# Shaping a nanobody against the phosphohistidine phosphatase SixA

The surface this nanobody covered on SixA, a phosphohistidine phosphatase from a Gammaproteobacteria bacterium, ran from a helix through a short loop into a β-strand. It offered arginines on the helix, a glutamate on the strand, and nonpolar side chains and backbone groups in between. All structures and outcomes here were computed, and none was measured in an experiment.

Target sequence: MKLYVLRHGAAEPLALSDAARRLTPRGEAEVRAVALACAQRLAGLQRIVTSPYQRARQTAAELMRTLNFAGELLVEAALTPAGDAGQVATLIDALGGETLLVSHQPLVGELLCYLTDREDLASMDTANLAALDITACARGGARLLWLQRPPG

Starting nanobody: QVQLQESGGGLVQTGGSLRLSCKASGRTFSIALMAWSRQAPGKQREFVASINPLVDYEYYSGSVKGRFTVSRDNAKETVYLQMNDLKPEDSAVYYCAASERAVVTPGTVRADYWGRGTQVTVSS

A model of the two together, with the target as the first chain:
């Protein structure tokens, strides 16, 4: 089973709250570029699950628009920056099917490290997209297939 | 719990334009997925367009992309379908639809609530 983990695009540093911070134009462009580069590899995608934070929702929208995505979209508080990797793994297991998560550091790094049992995967820059092959939704139950950074 | 009322249908010549409206009332309009579907006589209902308020994502069927635009006005609790460059094959009863769930499935004709429909007829 394939799982994709996307860190939101570059965001404005200031807003009325952290949850309200929006993508920059550069962040939008980077997400669009990553989506285009991965379009064939994402062709089987069934579901996108995003954090409720504005920058994650904007990232999901840019991804969906670029891919002309027609699958399911969920909004889950479990994907906020303070989320727990183990709880996210439980959510993925319950959902089933090929899923892309849009989330934040430190959670995306913690999740990659948890699922692969590898400490060297903690670093995820904005608009980075990791693909995992999941055999179990538990510590060490996945392997990294590839990591895509924004081209250019 | 959500009630939908379509308007704006009518007779128009090929190449013409119409704007459909769907006024929604009931629970939280601002979080509902809103969609347009259509059904021509003797055919199955088909998806036209949808708009997701959670991510501001508009999705169109291939047959209408580039010609139709879906939009929302949250203050008026209304969804619009602007139809340009109309063709005879666009003739159908157009239905407004809504789904309350956070789960969004653009491109389908499944929804929790449906309006009664409004007729669009495009003459040659």
């Amino acid at each position: 089973m394939k799982l994709y983990v996307l860190r939101h695009g570059a965001a404005e540093p200031l807003a009325l709250s952290d949850a309200a911070r929006r993508l920059t134009p550069r962040g939008e462009a980077e997400v669009r570029a990553v989506a285009l580069a991965c379009a064939q590899r994402l062709a089987g995608l069934q579901r996108i699950v995003t954090s409720p934070y504005q920058r994650a929702r904007q990232t999901a929208a840019e991804l969906m628009r670029t891919l002309n995505f027609a699958g399911e979209l969920l909004v889950e508080a479990a994907l906020t920056p303070a989320g727990d990797a183990g709880q996210v793994a439980t959510l993925i297991d319950a959902l089933g099917g090929e899923t892309l998560l849009v989330s934040h550091q430190p959670l995306v790094g913690e999740l990659l490290c948890y699922l692969t049992d590898r400490e060297d995967l903690a670093s995820m820059d904005t608009a980075n997209l990791a693909a995992l092959d999941i055999t179990a939704c538990a510590r060490g139950g996945a392997r990294l297939l590839w990591l895509q950074r924004p081209p250019g | 719990q959500v009630q939908l009322q379509e308007s704006g249908g009518g007779l128009v010549q090929t190449g013409g334009s119409l704007r459909l409206s769907c006024k929604a009332s009931g629970r939280t309009f601002s979080i509902a997925l809103m969609a347009w579907s259509r059904q021509a006589p003797g055919k199955q209902r088909e998806f036209v367009a949808s708009i997701n308020p959670l991510v501001d994502y508009e999705y169109y069927s291939g047959s209408v992309k580039g010609r139709f635009t879906v939009s929302r006005d949250n203050a008026k609790e209304t969804v619009y379908l602007q139809m340009n460059d109309l063709k005879p094959e666009d003739s159908a009863v157009y239905y407004c639809a809504a789904s309350e769930r956070a789960v969004v499935t653009p491109g389908t004709v499944r929804a929790d609530y449906w309006g009664r429909g409004t007729q669009v007829t495009v003459s040659s």

At the start, the binder's CDR2 supplied most of the contacts, with L54, V55, D56, Y57 and Y59 spread across the site. From CDR3, V103 rested against target E72 and P106 against target A70.

## Step 1: L54E+D56E

Predicted binding by the L54E+D56E variant surpassed that of the starting design. Binder L54 had made a backbone hydrogen bond to target R57 and leaned on target V75, and E54 kept only the hydrogen bond. Binder D56 had made a backbone hydrogen bond to target R65, which E56 merely grazed.

These thinner contacts did not explain the gain, though extra negative charge near the helix's arginines may have helped. Both mutations were carried forward.

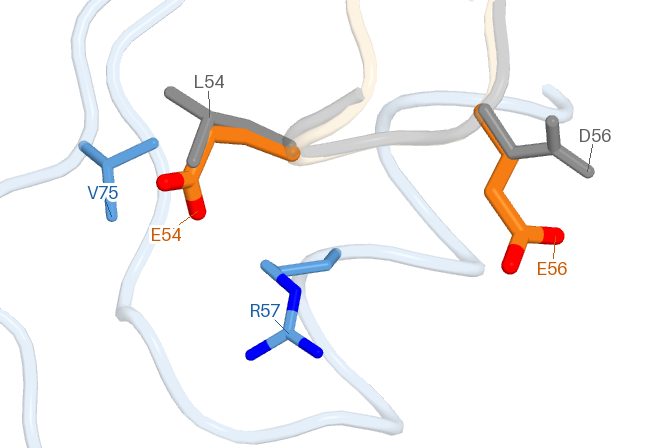
L54E+D56E beside target R57 and V75, with old side chains in gray, new ones in orange and target residues in blue. These views use one predicted model apiece and draw its polar contacts as dashes; some don't hold up in repeat predictions, and the text doesn't count them.

## Step 2: P53D+V104F

Once P53D+V104F was introduced, the nanobody became a tighter binder in the prediction. Binder position 53 had no lasting contact as either proline or aspartate. In CDR3, V104 had rested on target A70, while F104 only brushed it.

The gains appeared elsewhere: binder V55 reached target A61, Y59 reached target F69, and E56 recovered the backbone hydrogen bond to target R65. This suggested that the loops had settled differently, although neither mutation could be credited alone. Both were kept.

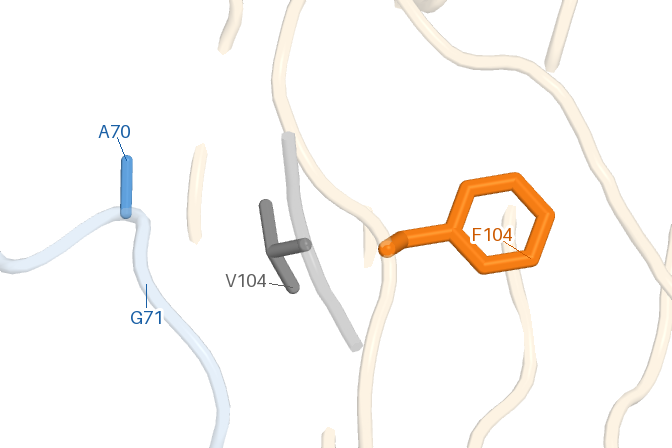
V104F next to target A70 and G71.

## Step 3: Y59M+T105R

Y59M+T105R was expected to weaken binding greatly. Binder Y59 had lain across N68, F69 and A70 of the target loop, whereas T105 had no regular partner. The variant could not be placed reliably on SixA. Losing the flat ring was a plausible cause, but the new arginine could also have interfered. The pair was dropped.

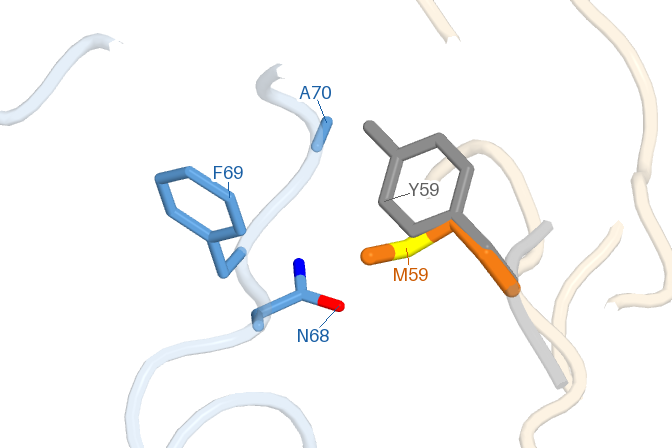
Y59M with target N68, F69 and A70.

## Step 4: Y57H+T105L

Predicted affinity after Y57H+T105L was sharply reduced. Binder Y57 had pressed against target M64 and R65 and hydrogen-bonded to the backbone of target F69. Histidine is shorter and more polar, so it probably could not do both jobs. The variant's position was too uncertain to check this, and the change at the noncontacting T105 may have contributed. Neither mutation was kept.

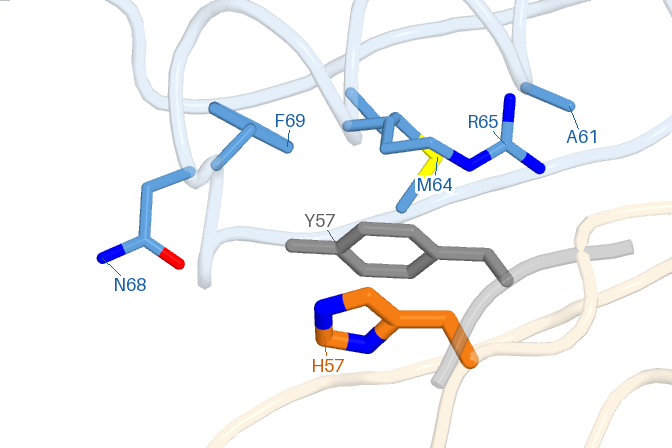
Y57H among target A61, M64, R65, N68 and F69.

## Step 5: V55I+Y59K

Modelled binding by the V55I+Y59K variant trailed far behind that of the best design so far. Binder V55 had nestled among target R57, A61 and L73, where isoleucine's extra carbon may have been crowded. Lysine, meanwhile, replaced the ring covering the target loop with a flexible, charged chain. No dependable arrangement emerged, and both mutations were discarded.

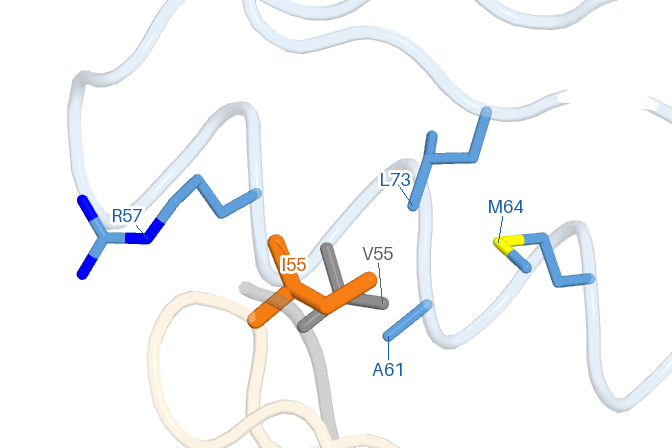
V55I surrounded by target R57, A61, M64 and L73.

## Step 6: Y57L+Y59I

With Y57L+Y59I, the nanobody became a much weaker predicted binder. Together the tyrosines had covered target M64, R65 and the adjoining loop, and without them the complex was poorly defined. Leucine and isoleucine are hydrophobic but lack both ring and hydroxyl, so greasiness alone seemed insufficient at one or both positions. The tyrosines stayed.

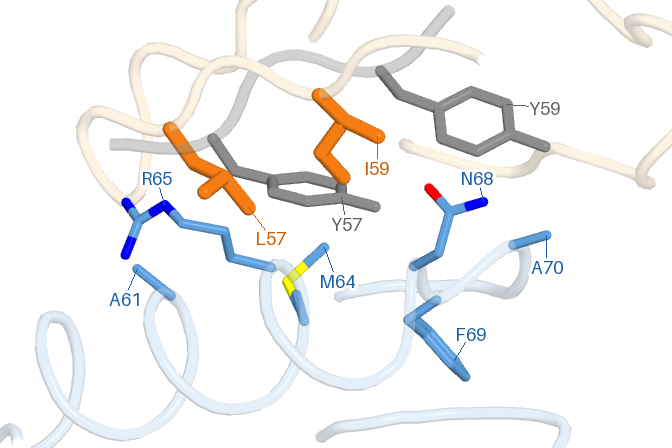
Y57L+Y59I facing target M64, R65, N68, F69 and A70.

## Step 7: Y59R

Y59R was expected to weaken binding severely. The binder's fit against target N68, F69 and A70 gave way to an uncertain placement. As a lone mutation, it showed that replacing Y59 could be enough to undo the modelled interface. Arginine has a planar tip, but its charge and flexibility apparently suited this uncharged loop poorly. Y59 was retained.

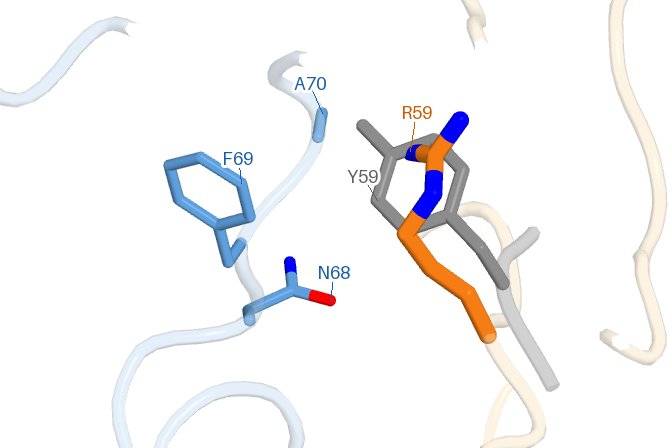
Y59R alongside target N68, F69 and A70.

## Step 8: N52T

Computed affinity after N52T was greatly improved. Binder position 52 only skimmed target L73 before and after, so its own contact did not explain the result. Over in CDR3, however, F104 now lay against target M64 and formed a backbone-to-backbone hydrogen bond with target G71.

The β-branched threonine may have adjusted how the binder's loops sat together, letting CDR3 meet the strand. N52T joined the best design so far.

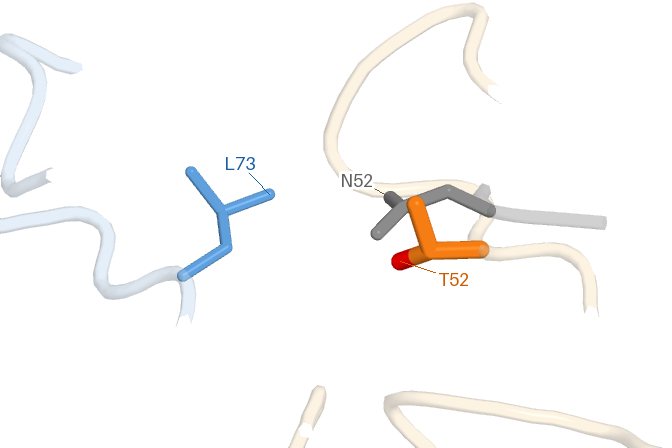
N52T near target L73.

## Step 9: E56D+T108N

Predicted binding by the E56D+T108N variant resembled that of the best design so far. Binder D56 kept the backbone hydrogen bond to target R65 and added a salt bridge with it, while position 108 had no sustained contact in either form. Exposed salt bridges often gain little over the water they displace, which might explain the tie. The pair was not adopted.

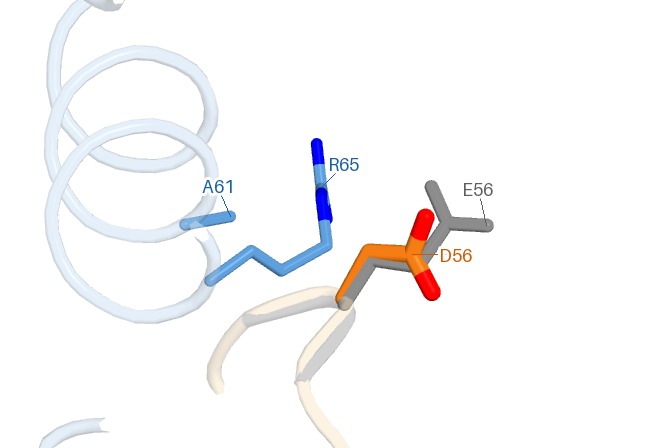
E56D with target A61 and R65.

## Step 10: R101P

Once R101P was introduced, the nanobody was modelled as a far weaker binder. Binder R101 had formed a salt bridge with target E72, and the proline variant had no trustworthy placement. Proline removes the charge and also restricts the backbone, so either the lost pairing or a distorted CDR3 could have been responsible. R101 stayed.

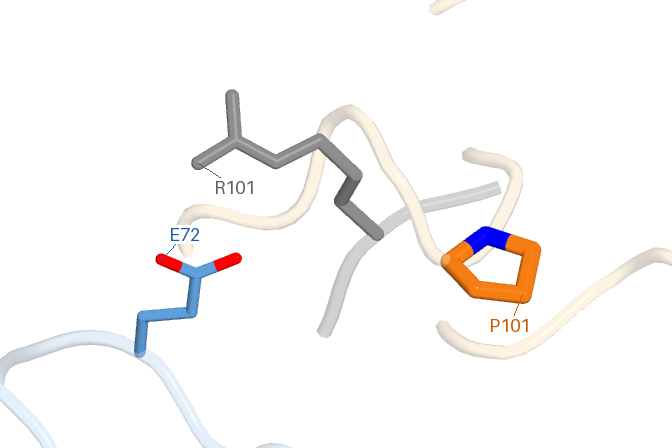
R101P and target E72, with the variant laid onto the earlier design's pose.

## Step 11: V55L+A102R

V55L+A102R was predicted to weaken binding substantially. By now binder V55 sat among target R57, A61, M64 and L73, and binder A102 shared a main-chain hydrogen bond with that same L73. Both mutations added bulk where the proteins came close, which may have pushed them apart. The variant's geometry was too uncertain to tell, and it was set aside.

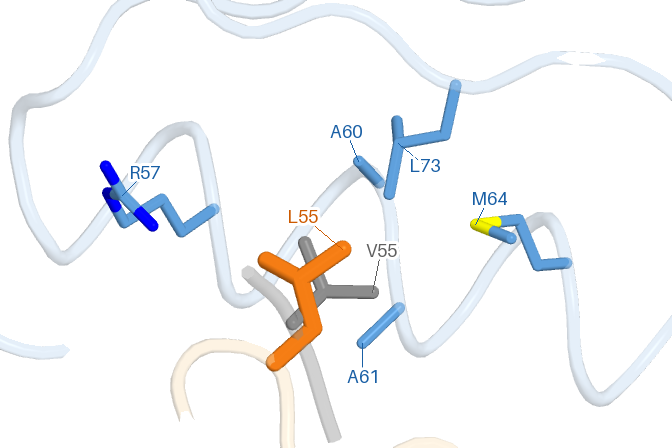
V55L amid target R57, A60, A61, M64 and L73.

## Step 12: E56D+R110P

Predicted affinity after E56D+R110P was essentially unchanged. Binder D56 again added a salt bridge to its backbone hydrogen bond with target R65, again without a net benefit. Binder position 110 made no persistent contact before or after, which may be why proline seemed tolerable there, unlike at 101. Neither mutation was carried forward.

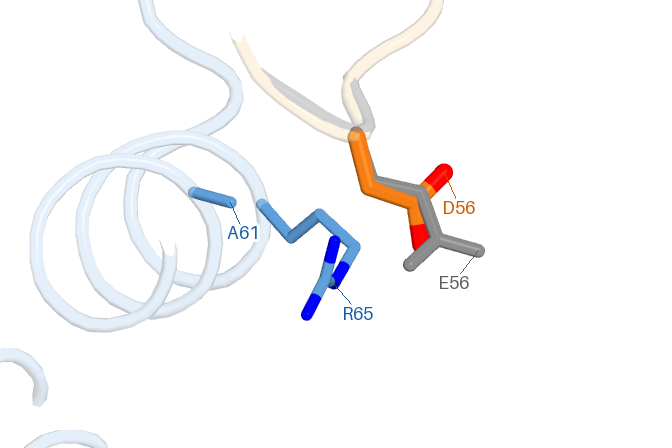
E56D beside target A61 and R65.

## Step 13: E56I+P106L

Computed binding by the E56I+P106L variant fell far short of the best design so far. Binder E56 had made its backbone hydrogen bond to target R65, and P106 had lightly touched target A70. The variant found no convincing position. Isoleucine may have disturbed CDR2 while removing a favorable charge, or CDR3 may have needed proline's stiffness. The pair was dropped.

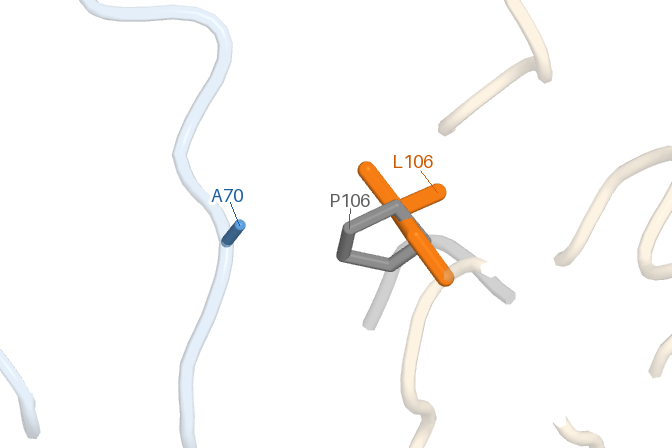
P106L near target A70, with the variant superimposed on the earlier design's pose.

## Step 14: E54Y+V103N

With E54Y+V103N, the nanobody became a much weaker binder in the prediction. Binder Y54 kept the backbone hydrogen bond to target R57 and the contact that E54 by then had with target V75, and it also leaned on R57. Binder V103 had rested on target E72, but N103 met target L74 instead.

Binder F104 gained side-chain and backbone contacts with target L73, and T105 reached target G71, suggesting that CDR3 had slid along the strand. Meanwhile, binder R101 lost its salt bridge to target E72, V55 lost its contact with target R57, and Y57 no longer lay against target F69. The new contacts apparently did not repay these losses, and neither mutation was kept.

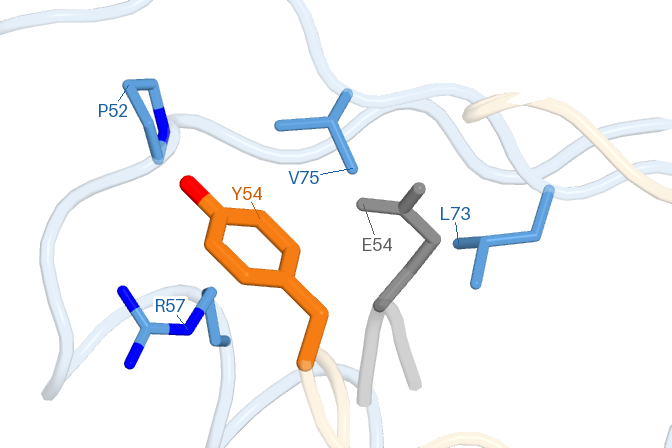
E54Y with target P52, R57, L73 and V75.

## Step 15: E100K

E100K was expected to leave binding about as it was. Neither glutamate nor lysine at binder position 100 engaged the target consistently, which probably explained why a charge reversal right beside R101 mattered so little. It was not adopted.

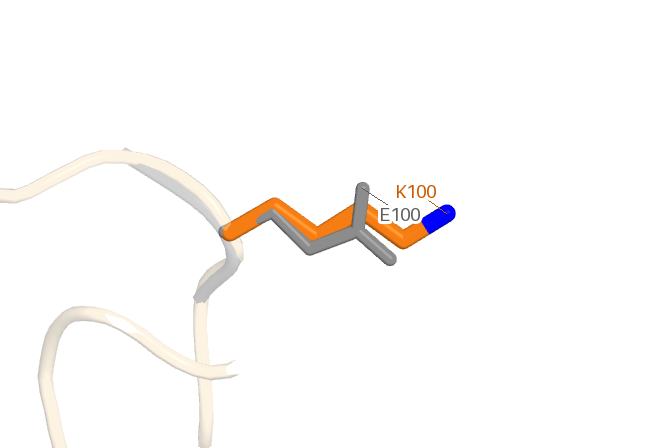
E100K, with no target residue close enough to be drawn.

## The best design and what SixA wants

The best design overall came from step 8 and carried N52T+P53D+L54E+D56E+V104F. Its predicted binding was far better than at the start, and its interface was modelled with confidence.

Final sequence: QVQLQESGGGLVQTGGSLRLSCKASGRTFSIALMAWSRQAPGKQREFVASITDEVEYEYYSGSVKGRFTVSRDNAKETVYLQMNDLKPEDSAVYYCAASERAVFTPGTVRADYWGRGTQVTVSS

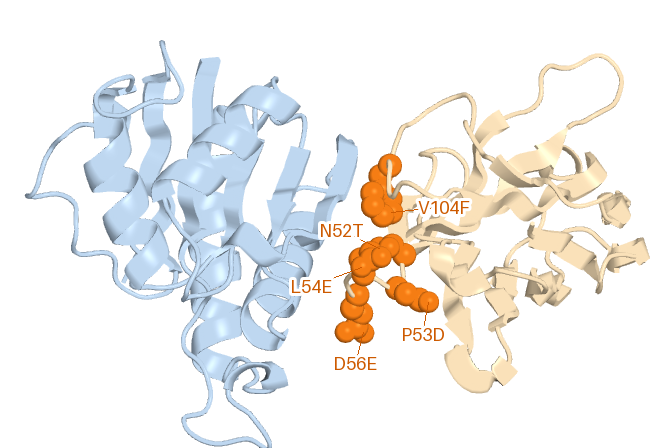
The whole final complex, with the target in pale blue, the binder in pale orange and side chains that differ from the start as orange spheres.

In the binder's CDR2, the predictions favored a compact valine at 55 between the target's helix and L73, and tyrosines at 57 and 59 over the helix end and loop. The evidence was clearest for Y59, since V55 and Y57 were only changed alongside other residues. Acidic side chains at 54 and 56 suited the area around target R57 and R65, with either acid serving at 56. Threonine was strongly preferred to asparagine at 52, apparently through an indirect effect.

In CDR3, the favored arrangement paired R101 with target E72, set the nonpolar V103 against that same glutamate, and laid F104 on target M64. The backbones of binder A102 and F104 bonded to target L73 and G71, respectively, while framework K65 hydrogen-bonded to target N68.

The predictions argued against replacing the tyrosines or putting proline at 101. Less directly, they discouraged extra bulk at 55 and 102, the E56I+P106L pair, and changes that shift CDR3 along the strand.